# Varying a nanobody against a LysR family regulator

The starting design was a nanobody seated against helices of a LysR family helix-turn-helix regulatory protein from Carnobacterium.

Target sequence: METNDMKIFIEVAHSSSVSKTATKLGYVQSNISKRIEKIETELNCKLFLRTNKGMKLLPEGELFLTYCNEILAIMTRVNASFSMNSKILKIGATQNISHHYLSSALFSETISVYTKPIPDLISFLKQSVIDLLIINREIDDDSLKENFSFNEEICWVQSKESEFKIENHPIVINRDSECPYRKATLAYIKANQMESTRLIQVDTLDVLISMLEKENVSSILPKKILKNNDKLKKVNTTTELSPIKILGYTLVTTNQVINLDQILTIE

Starting nanobody: QLQLVESGGGLVQAGGSMRLSCAASRNISSDLIGWHRQAPGKQRELVAKITPTTTDNADSVKGRFTISRDNTKNTVYLQMNSLKVEDTAVYYCAAVNKFKLEIYWGQGTQVTVSS

Predicted complex (target, then binder):
């Protein structure tokens, strides 16, 4: 059993699909299946249940996944111990957090920032590819611990040049149903009986901000955007928006205290 | 692709003043821009940074250095007053694209403060 077989196993477990794994990793599907079967033979144990909807991870598969992450984390730490990059703090974050809080960290020669989808970042943390995960969602995972959290104030935002009521023009939201700014938007619409207002869905923060700068549209964003964008303004509303919690996670085995002021520009 | 070119460095007596310029090959009005310095035998350090709406200086240069920008010329400035021998360094301009999280560096300009 090779460490590359473990990487393949992890990807099949996360995607629940041999074909998606093959595409992502650049393998032929039959090779992926053969490596999974080899692992199951070596362990004398079924790790997946094959269904018409893909690969379902069995309880023994969950246990093996935990060991794969631990073994790969050890290998990452071995490589880091013999590398000139051993003193670089590696931070994983979502696009919004990277944009609003981590852009000035790139000036530091001792910090590296990874921006990826949350499932990939959690895997990176468990494999010690990153040291710190910063996200806007709680994680229920016993191998991870919360190092810090803070409240992010949010507000309605429009172009500085615009003068219109939020309900009279389209609202722009992220297509990701788990995005907390989207959730806050949908809650606001329901609470203010604005269900007839047109929603425009976009995939990236870059596009969302560009639309706000140029069009008669509104969106909920971190209030911090106003400190970094002179083309946007806050829209005052009677309905109060609850803050979004931003959380930093490390492995429970990490002994290092992470100093927030050295990493983030919270103001 | 972004190119940054620093200018305005040279020799200056302690207590004197100097203005550095950083010219960009494209519009940088939305970028995070920083001035950095690297003294001999030391690590590069951030001296000042500017966003569309804010400026900030390192504690070691507060009250003496001022970062500013002219968006019509795609240029960022570092005004350095009350210069000390300890300010002797190569000064670098850097720009961060906040969506791609990419950093671009200039070639640097030497500032030498003589006693």
């Amino acid at each position: 059993m090779e460490t590359n077989d473990m990487k393949i196993f992890i990807e099949v477990a996360h995607s629940s699909s041999v074909s998606k794994t093959a595409t992502k990793l650049g393998y032929v599907q039959s090779n992926i299946s053969k490596r999974i079967e080899k692992i199951e033979t070596e362990l004398n144990c079924k790790l997946f249940l094959r269904t018409n909807k893909g690969m379902k991870l069995l309880p023994e598969g969950e246990l093996f996944l935990t060991y794969c992450n631990e073994i790969l984390a050890i290998m990452t730490r071995v490589n880091a111990s013999f590398s000139m990059n051993s003193k670089i703090l590696k931070i994983g974050a979502t696009q919004n957090i990277s944009h609003h809080y981590l852009s000035s960290a790139l000036f530091s020669e001792t910090i590296s920032v990874y921006t990826k989808p949350i499932p990939d970042l959690i895997s990176f943390l468990k494999q010690s590819v990153i040291d710190l995960l910063i996200i806007n969602r709680e994680i229920d995972d016993d191998s991870l611990k919360e190092n810090f959290s803070f409240n992010e104030e949010i507000c309605w935002v429009q172009s500085k040049e615009s003068e219109f009521k939020i309900e009279n023009h389209p609202i722009v939201i992220n297509r990701d149903s788990e995005c907390p700014y989207r959730k806050a938007t949908l809650a606001y619409i329901k609470a203010n009986q604005m269900e007839s207002t047109r929603l425009i869905q976009v995939d990236t923060l870059d596009v969302l901000i560009s639309m706000l700068e140029k069009e008669n549209v509104s969106s909920i964003l971190p209030k911090k955007i106003l400190k970094n964008n002179d083309k946007l303004k806050k829209v005052n509303t009677t309905t109060e928006l609850s803050p979004i919690k931003i959380l930093g996670y490390t492995l429970v085995t990490t002994n290092q205290v992470i100093n927030l002021d050295q990493i983030l520009t919270i103001e | 692709q972004l190119q940054l070119v620093e200018s305005g460095g040279g020799l200056v007596q302690a207590g004197g003043s100097m203005r550095l310029s950083c010219a960009a090959s494209r519009n940088i009005s939305s970028d995070l821009i920083g001035w950095h310095r690297q003294a001999p035998g030391k690590q590069r350090e951030l001296v000042a940074k500017i966003t569309p709406t804010t400026t900030d200086n390192a504690d070691s240069v507060k009250g003496r250095f001022t970062i500013s920008r002219d968006n019509t010329k795609n240029t960022v400035y570092l005004q350095m007053n009350s210069l000390k021998v300890e300010d002797t360094a190569v000064y670098y301009c850097a720009a961060v694209n906040k969506f791609k999280l990419e950093i671009y560096w200039g070639q640097g300009t030497q500032v030498t403060v003589s006693s």

Numbering runs sequentially along each chain, not by an antibody scheme. The nanobody's Leu32, His36, Leu46, Ala94, Val96 and Ile103 gathered around target Phe107. From CDR3, Phe99 reached target His99, Leu205, Asp206 and Ile209, while framework Arg44 formed a salt bridge with target Glu109. All structures and binding effects here were predicted by a model, not measured in a laboratory.

Each round was compared with the baseline, the best design up to that point.

## Round 1: S30K

Ser30 in CDR1 only grazed target Lys231. With lysine there, predicted affinity rose, and S30K joined the baseline. The longer, positive side chain formed a salt bridge with target Glu213, which probably outweighed repulsion from Lys231.

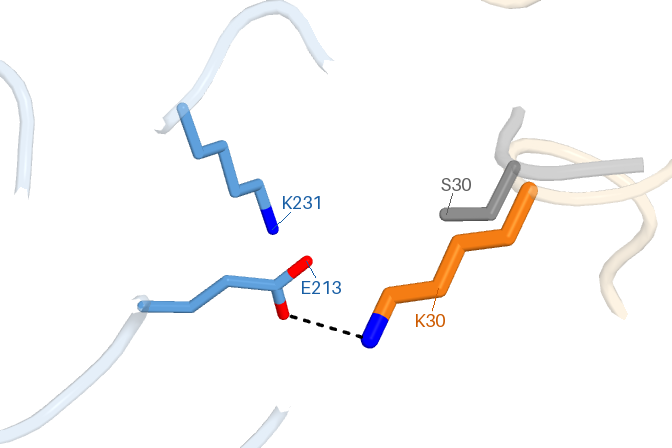
S30K beside target Glu213 and Lys231, with the old side chain gray, the new one orange and target residues blue. In every panel, a dashed line is a polar contact in that particular model; the text follows the consensus of the predictions, so the two can differ.

## Round 2: I33F, T53I and F99S

Ile33 in CDR1 brushed target Phe107, Thr53 in CDR2 hydrogen-bonded to the target backbone at Lys227 and Asn228, and binder Phe99 lay against the target's Leu205 and Ile209 patch. The variant was far less likely to bind, by the model, and was dropped. It could not be placed reliably on the target. Losing an aromatic ring or a hydrogen-bonding hydroxyl could have mattered, but the effects cannot be separated.

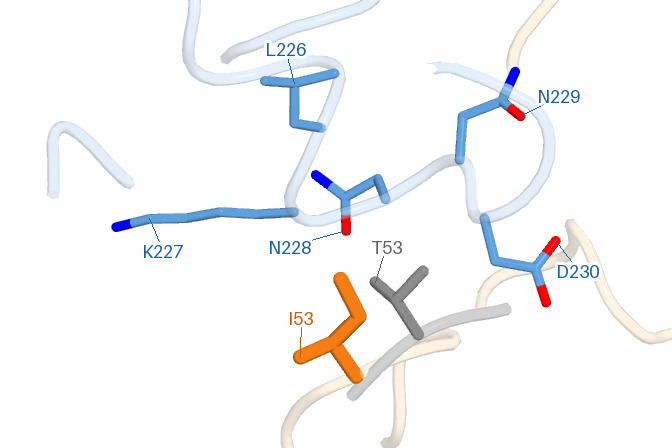
T53I with the target stretch from Leu226 to Asp230.

## Round 3: I33M

Binder Ile33, at the edge of target Phe107, became methionine. Predicted affinity decreased, so isoleucine stayed. Methionine made similarly faint contact, while binder Thr53 and Ile103 lost some of theirs, suggesting that the branched isoleucine helps position other residues.

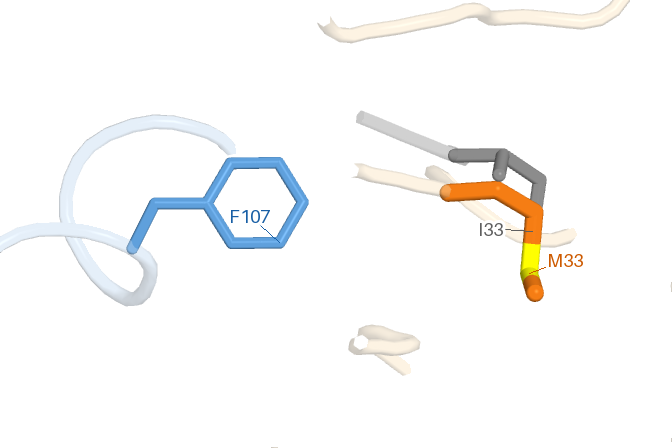
I33M near target Phe107.

## Round 4: L32Y

Leu32 in CDR1 rested on target Ser103, Ser104 and Phe107. Tyrosine was predicted to destabilize the complex greatly and was not kept. No dependable arrangement emerged, perhaps because the larger, rigid ring could not fit against the helix.

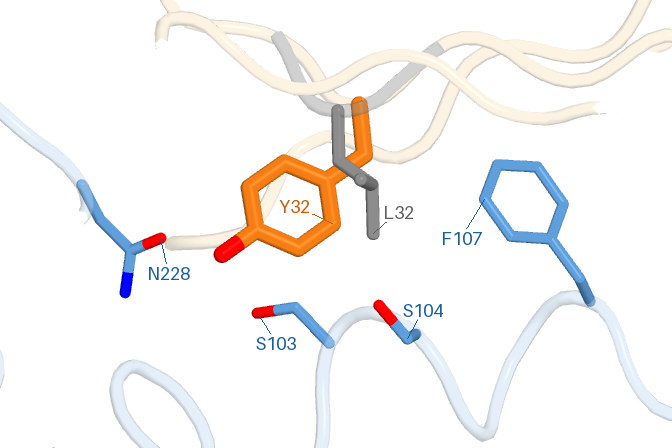
L32Y with target Ser103, Ser104, Phe107 and Asn228.

## Round 5: K98S

Lys98 in CDR3 lay along target His99 and Ser103, its backbone hydrogen-bonded to the histidine. The serine variant was predicted to bind much more tightly and became the baseline. Serine kept the backbone bond and added a side-chain bond to His99, a plausible source of the gain. Binder Trp105 also met target Glu109.

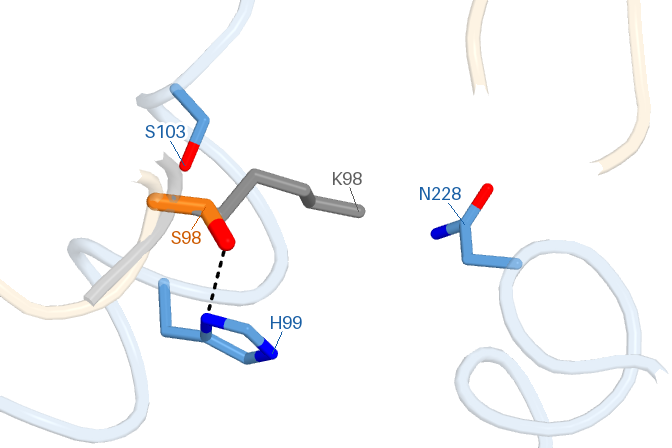
K98S with target His99, Ser103 and Asn228.

## Round 6: T51D

Thr51 in CDR2 had no consistent target contact. Predicted affinity fell with aspartate, and the baseline stood. Asp51 just reached target Asn228, and binder Trp105 left target Glu109. Bringing a charge to the interface without a good partner may have been costly.

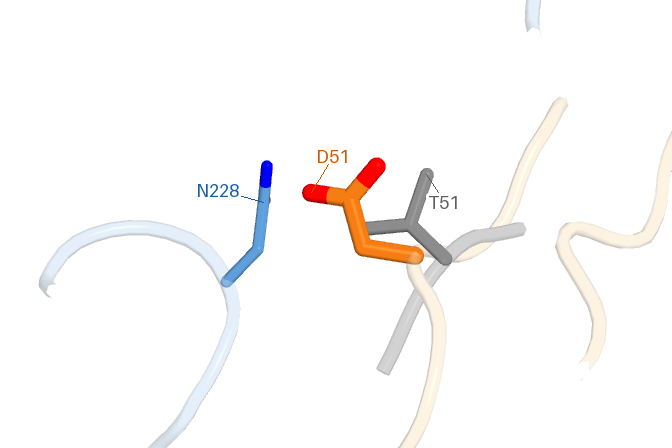
T51D near target Asn228.

## Round 7: K49Y, T53Q and S98T

In CDR2, Lys49 touched target Phe107 and Thr53 bonded to the backbone of target Lys227, while CDR3's Ser98 bonded to target His99. Together the substitutions sharply decreased predicted affinity and were discarded. Tyr49 and Thr98 kept those partners, but Gln53 lost the backbone bond, and binder Trp105 slipped off target Glu109. These losses may have contributed, though no single substitution can be blamed.

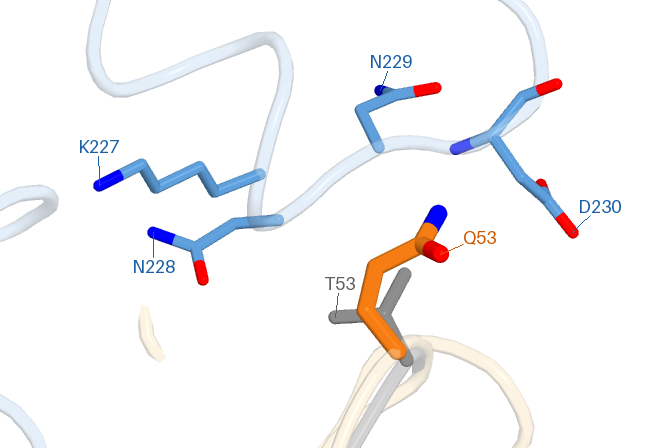
T53Q with target Lys227, Asn228, Asn229 and Asp230.

## Round 8: P52G

Pro52 in CDR2 skimmed target Asn228 and Asp230. Glycine left predicted affinity about the same, so the baseline held. The hydrogen bond to target Lys227's backbone passed from binder Thr53 to Thr54, as though a more flexible loop had traded one contact for an equivalent.

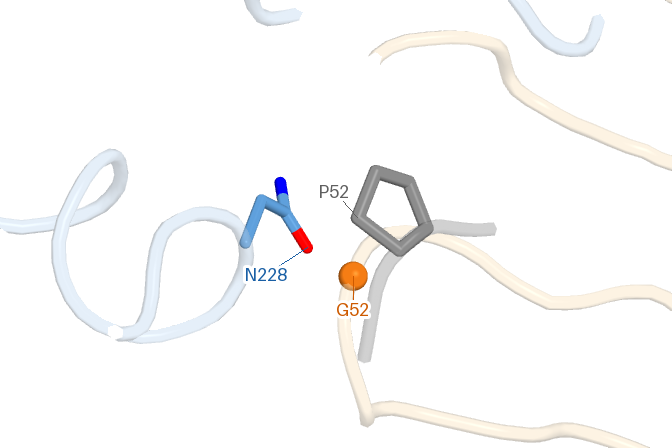
P52G near target Asn228.

## Round 9: F99Y

Binder Phe99 nestled among target His99, Leu205, Asp206 and Ile209. The tyrosine variant was predicted to bind more weakly and was set aside. Its ring kept the same neighbors, although binder Leu101 and Trp105 lost contacts. The added hydroxyl may suit this partly hydrophobic patch poorly.

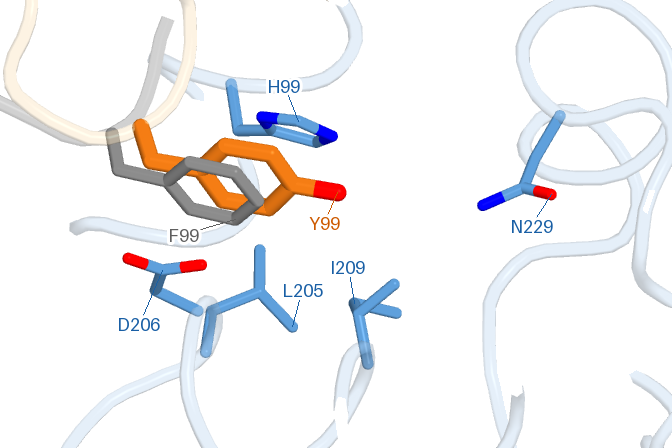
F99Y among target His99, Leu205, Asp206 and Ile209.

## Round 10: V96T

Val96 in CDR3 sat against target Ser103, Leu106 and Phe107. Predicted affinity fell steeply with threonine, so valine remained. Thr96 still touched Leu106 and Phe107, but the binder lost Arg44's salt bridge and Ser98's backbone hydrogen bond. Since threonine is shaped like valine, the likely problem was a hydroxyl in nonpolar surroundings.

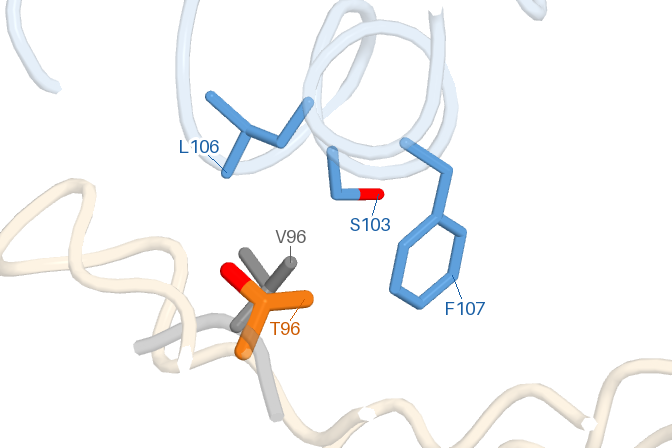
V96T with target Ser103, Leu106 and Phe107.

## Round 11: T51D, P52G and S98K

On the binder, Thr51 lacked a steady partner, Pro52 lightly touched target Asn228 and Asp230, and Ser98 hydrogen-bonded to target His99. Predicted affinity increased, and all three substitutions entered the baseline.

Asp51 now settled against target Asn228, and binder Thr53 let go of target Lys227. The restored Lys98 kept the backbone bond and again lay along target His99 and Ser103. Individually, Asp51 had been unfavorable, Gly52 neutral and Lys98 far behind serine, so the effects evidently depended on one another. Glycine may have let the loop accommodate aspartate, but the contacts do not fully explain the result.

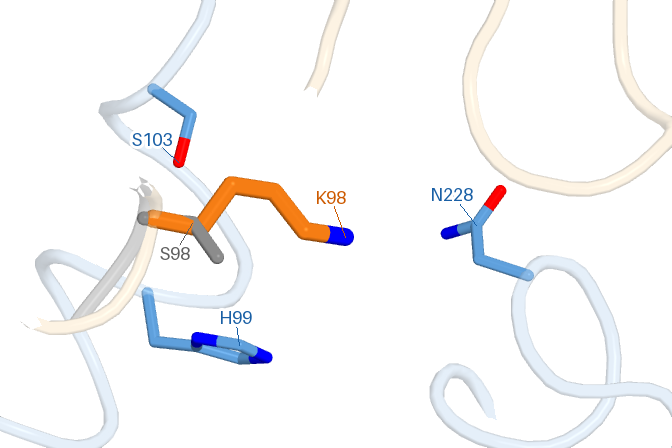
S98K with target His99, Ser103 and Asn228.

## Round 12: L32I, D51E and K98Q

Binder Leu32 contacted target Ser103, Ser104 and Phe107, Asp51 met target Asn228, and Lys98 flanked target His99. By the model, this combination was much less likely to bind, and it went no further. Glu51 gained a hydrogen bond to Asn228 and Gln98 kept lysine's contacts, but Ile32 lost Ser104. Altered branching at position 32 is one possible cause, though it was not tested alone.

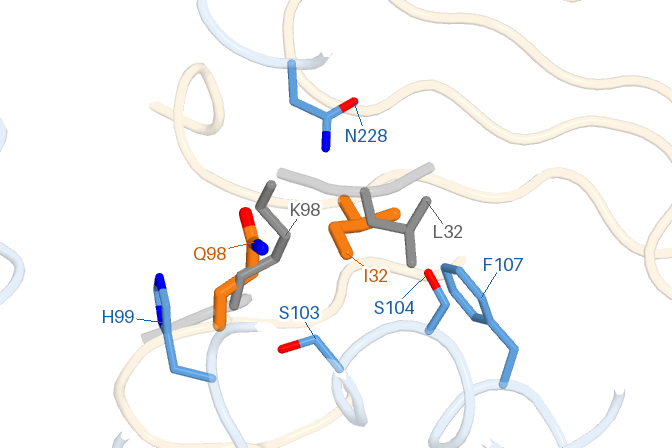
L32I and K98Q with target His99, Ser103, Ser104 and Phe107.

## Round 13: F99N, L101M and I103Y

Within CDR3, Phe99 covered the target's Leu205 and Ile209 patch, Leu101 touched target Ser98 and Leu106, and Ile103 touched target Leu106 and Phe107. The trio was predicted to destabilize the complex severely and was rejected. Asn99 hydrogen-bonded to target His99 but lost Leu205 and Ile209, and Tyr103 lost Phe107. Met101 reached more residues, yet the lost hydrophobic packing probably counted for more.

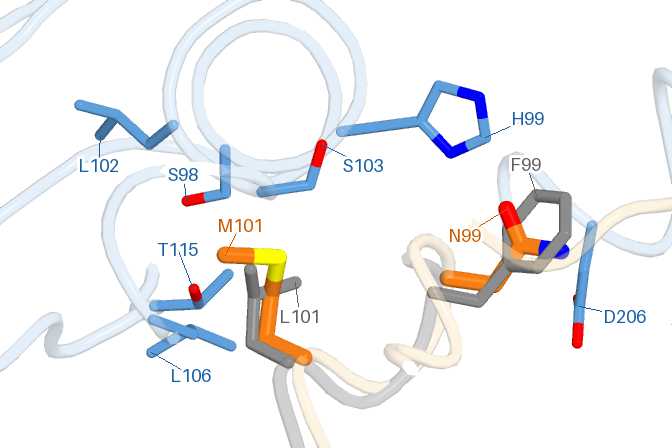
L101M and F99N with target Ser98, His99, Leu102, Ser103, Leu106 and Asp206.

## Round 14: I103V

Binder Ile103, against target Leu106 and Phe107, was shortened to valine. Predicted affinity hardly moved, and isoleucine was retained. Valine made only glancing contact with both, while binder Trp105 reached Phe107, possibly compensating.

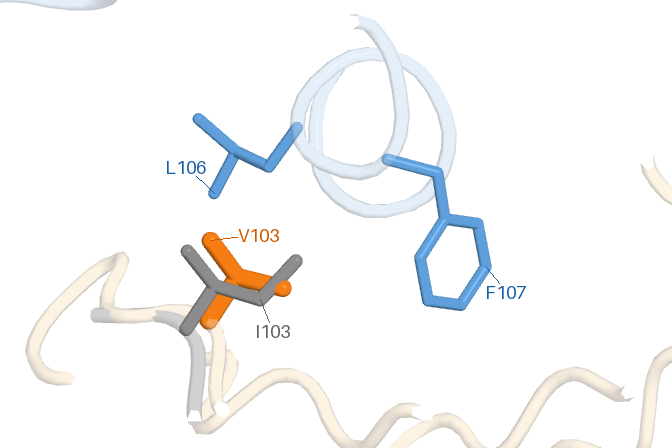
I103V with target Leu106 and Phe107.

## Round 15: T53W

In this baseline, binder Thr53 only brushed target Lys227 and Asp230. The tryptophan variant was about as likely to bind, by the model, and was not adopted. Trp53 leaned on Asp230 and hydrogen-bonded to it, perhaps merely replacing bonds to water.

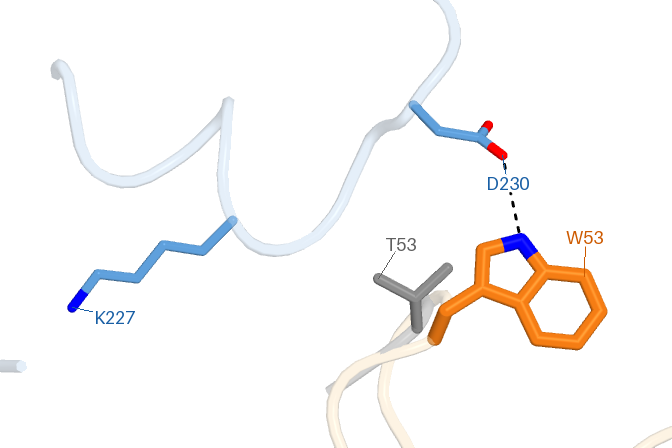
T53W with target Lys227 and Asp230.

## The final design: S30K, T51D and P52G

The best design came from round 11. It had a confidently modelled interface and was predicted to bind far more tightly than the start.

Final nanobody: QLQLVESGGGLVQAGGSMRLSCAASRNISKDLIGWHRQAPGKQRELVAKIDGTTTDNADSVKGRFTISRDNTKNTVYLQMNSLKVEDTAVYYCAAVNKFKLEIYWGQGTQVTVSS

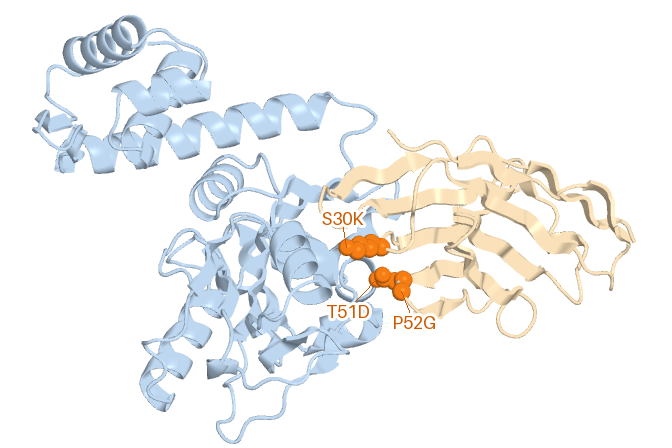
The final complex, with the target pale blue, the binder pale orange and the side chains that differ from the start as orange spheres.

## What this target wants

The predictions favor nonpolar cover over target Leu106 and Phe107, supplied by binder Leu32, Val96, Leu101 and isoleucine or valine at 103, with Ile33 alongside. They also favor Phe99 against target Leu205 and Ile209. Around this core, the preferred design pairs Lys30 with target Glu213, Arg44 with target Glu109, and the backbone of residue 98 with target His99.

Other binder preferences depend on context. Serine was favored at 98 with the original CDR2, yet Asp51, Gly52 and Lys98 did better as a set, and position 53 then tolerated even tryptophan.

The predictions argue against hydroxyl groups at binder positions 96 and 99, tyrosine at 32, methionine at 33 and Asp51 on its own. Variants that gained a hydrogen bond while giving up core packing also fared poorly in the model.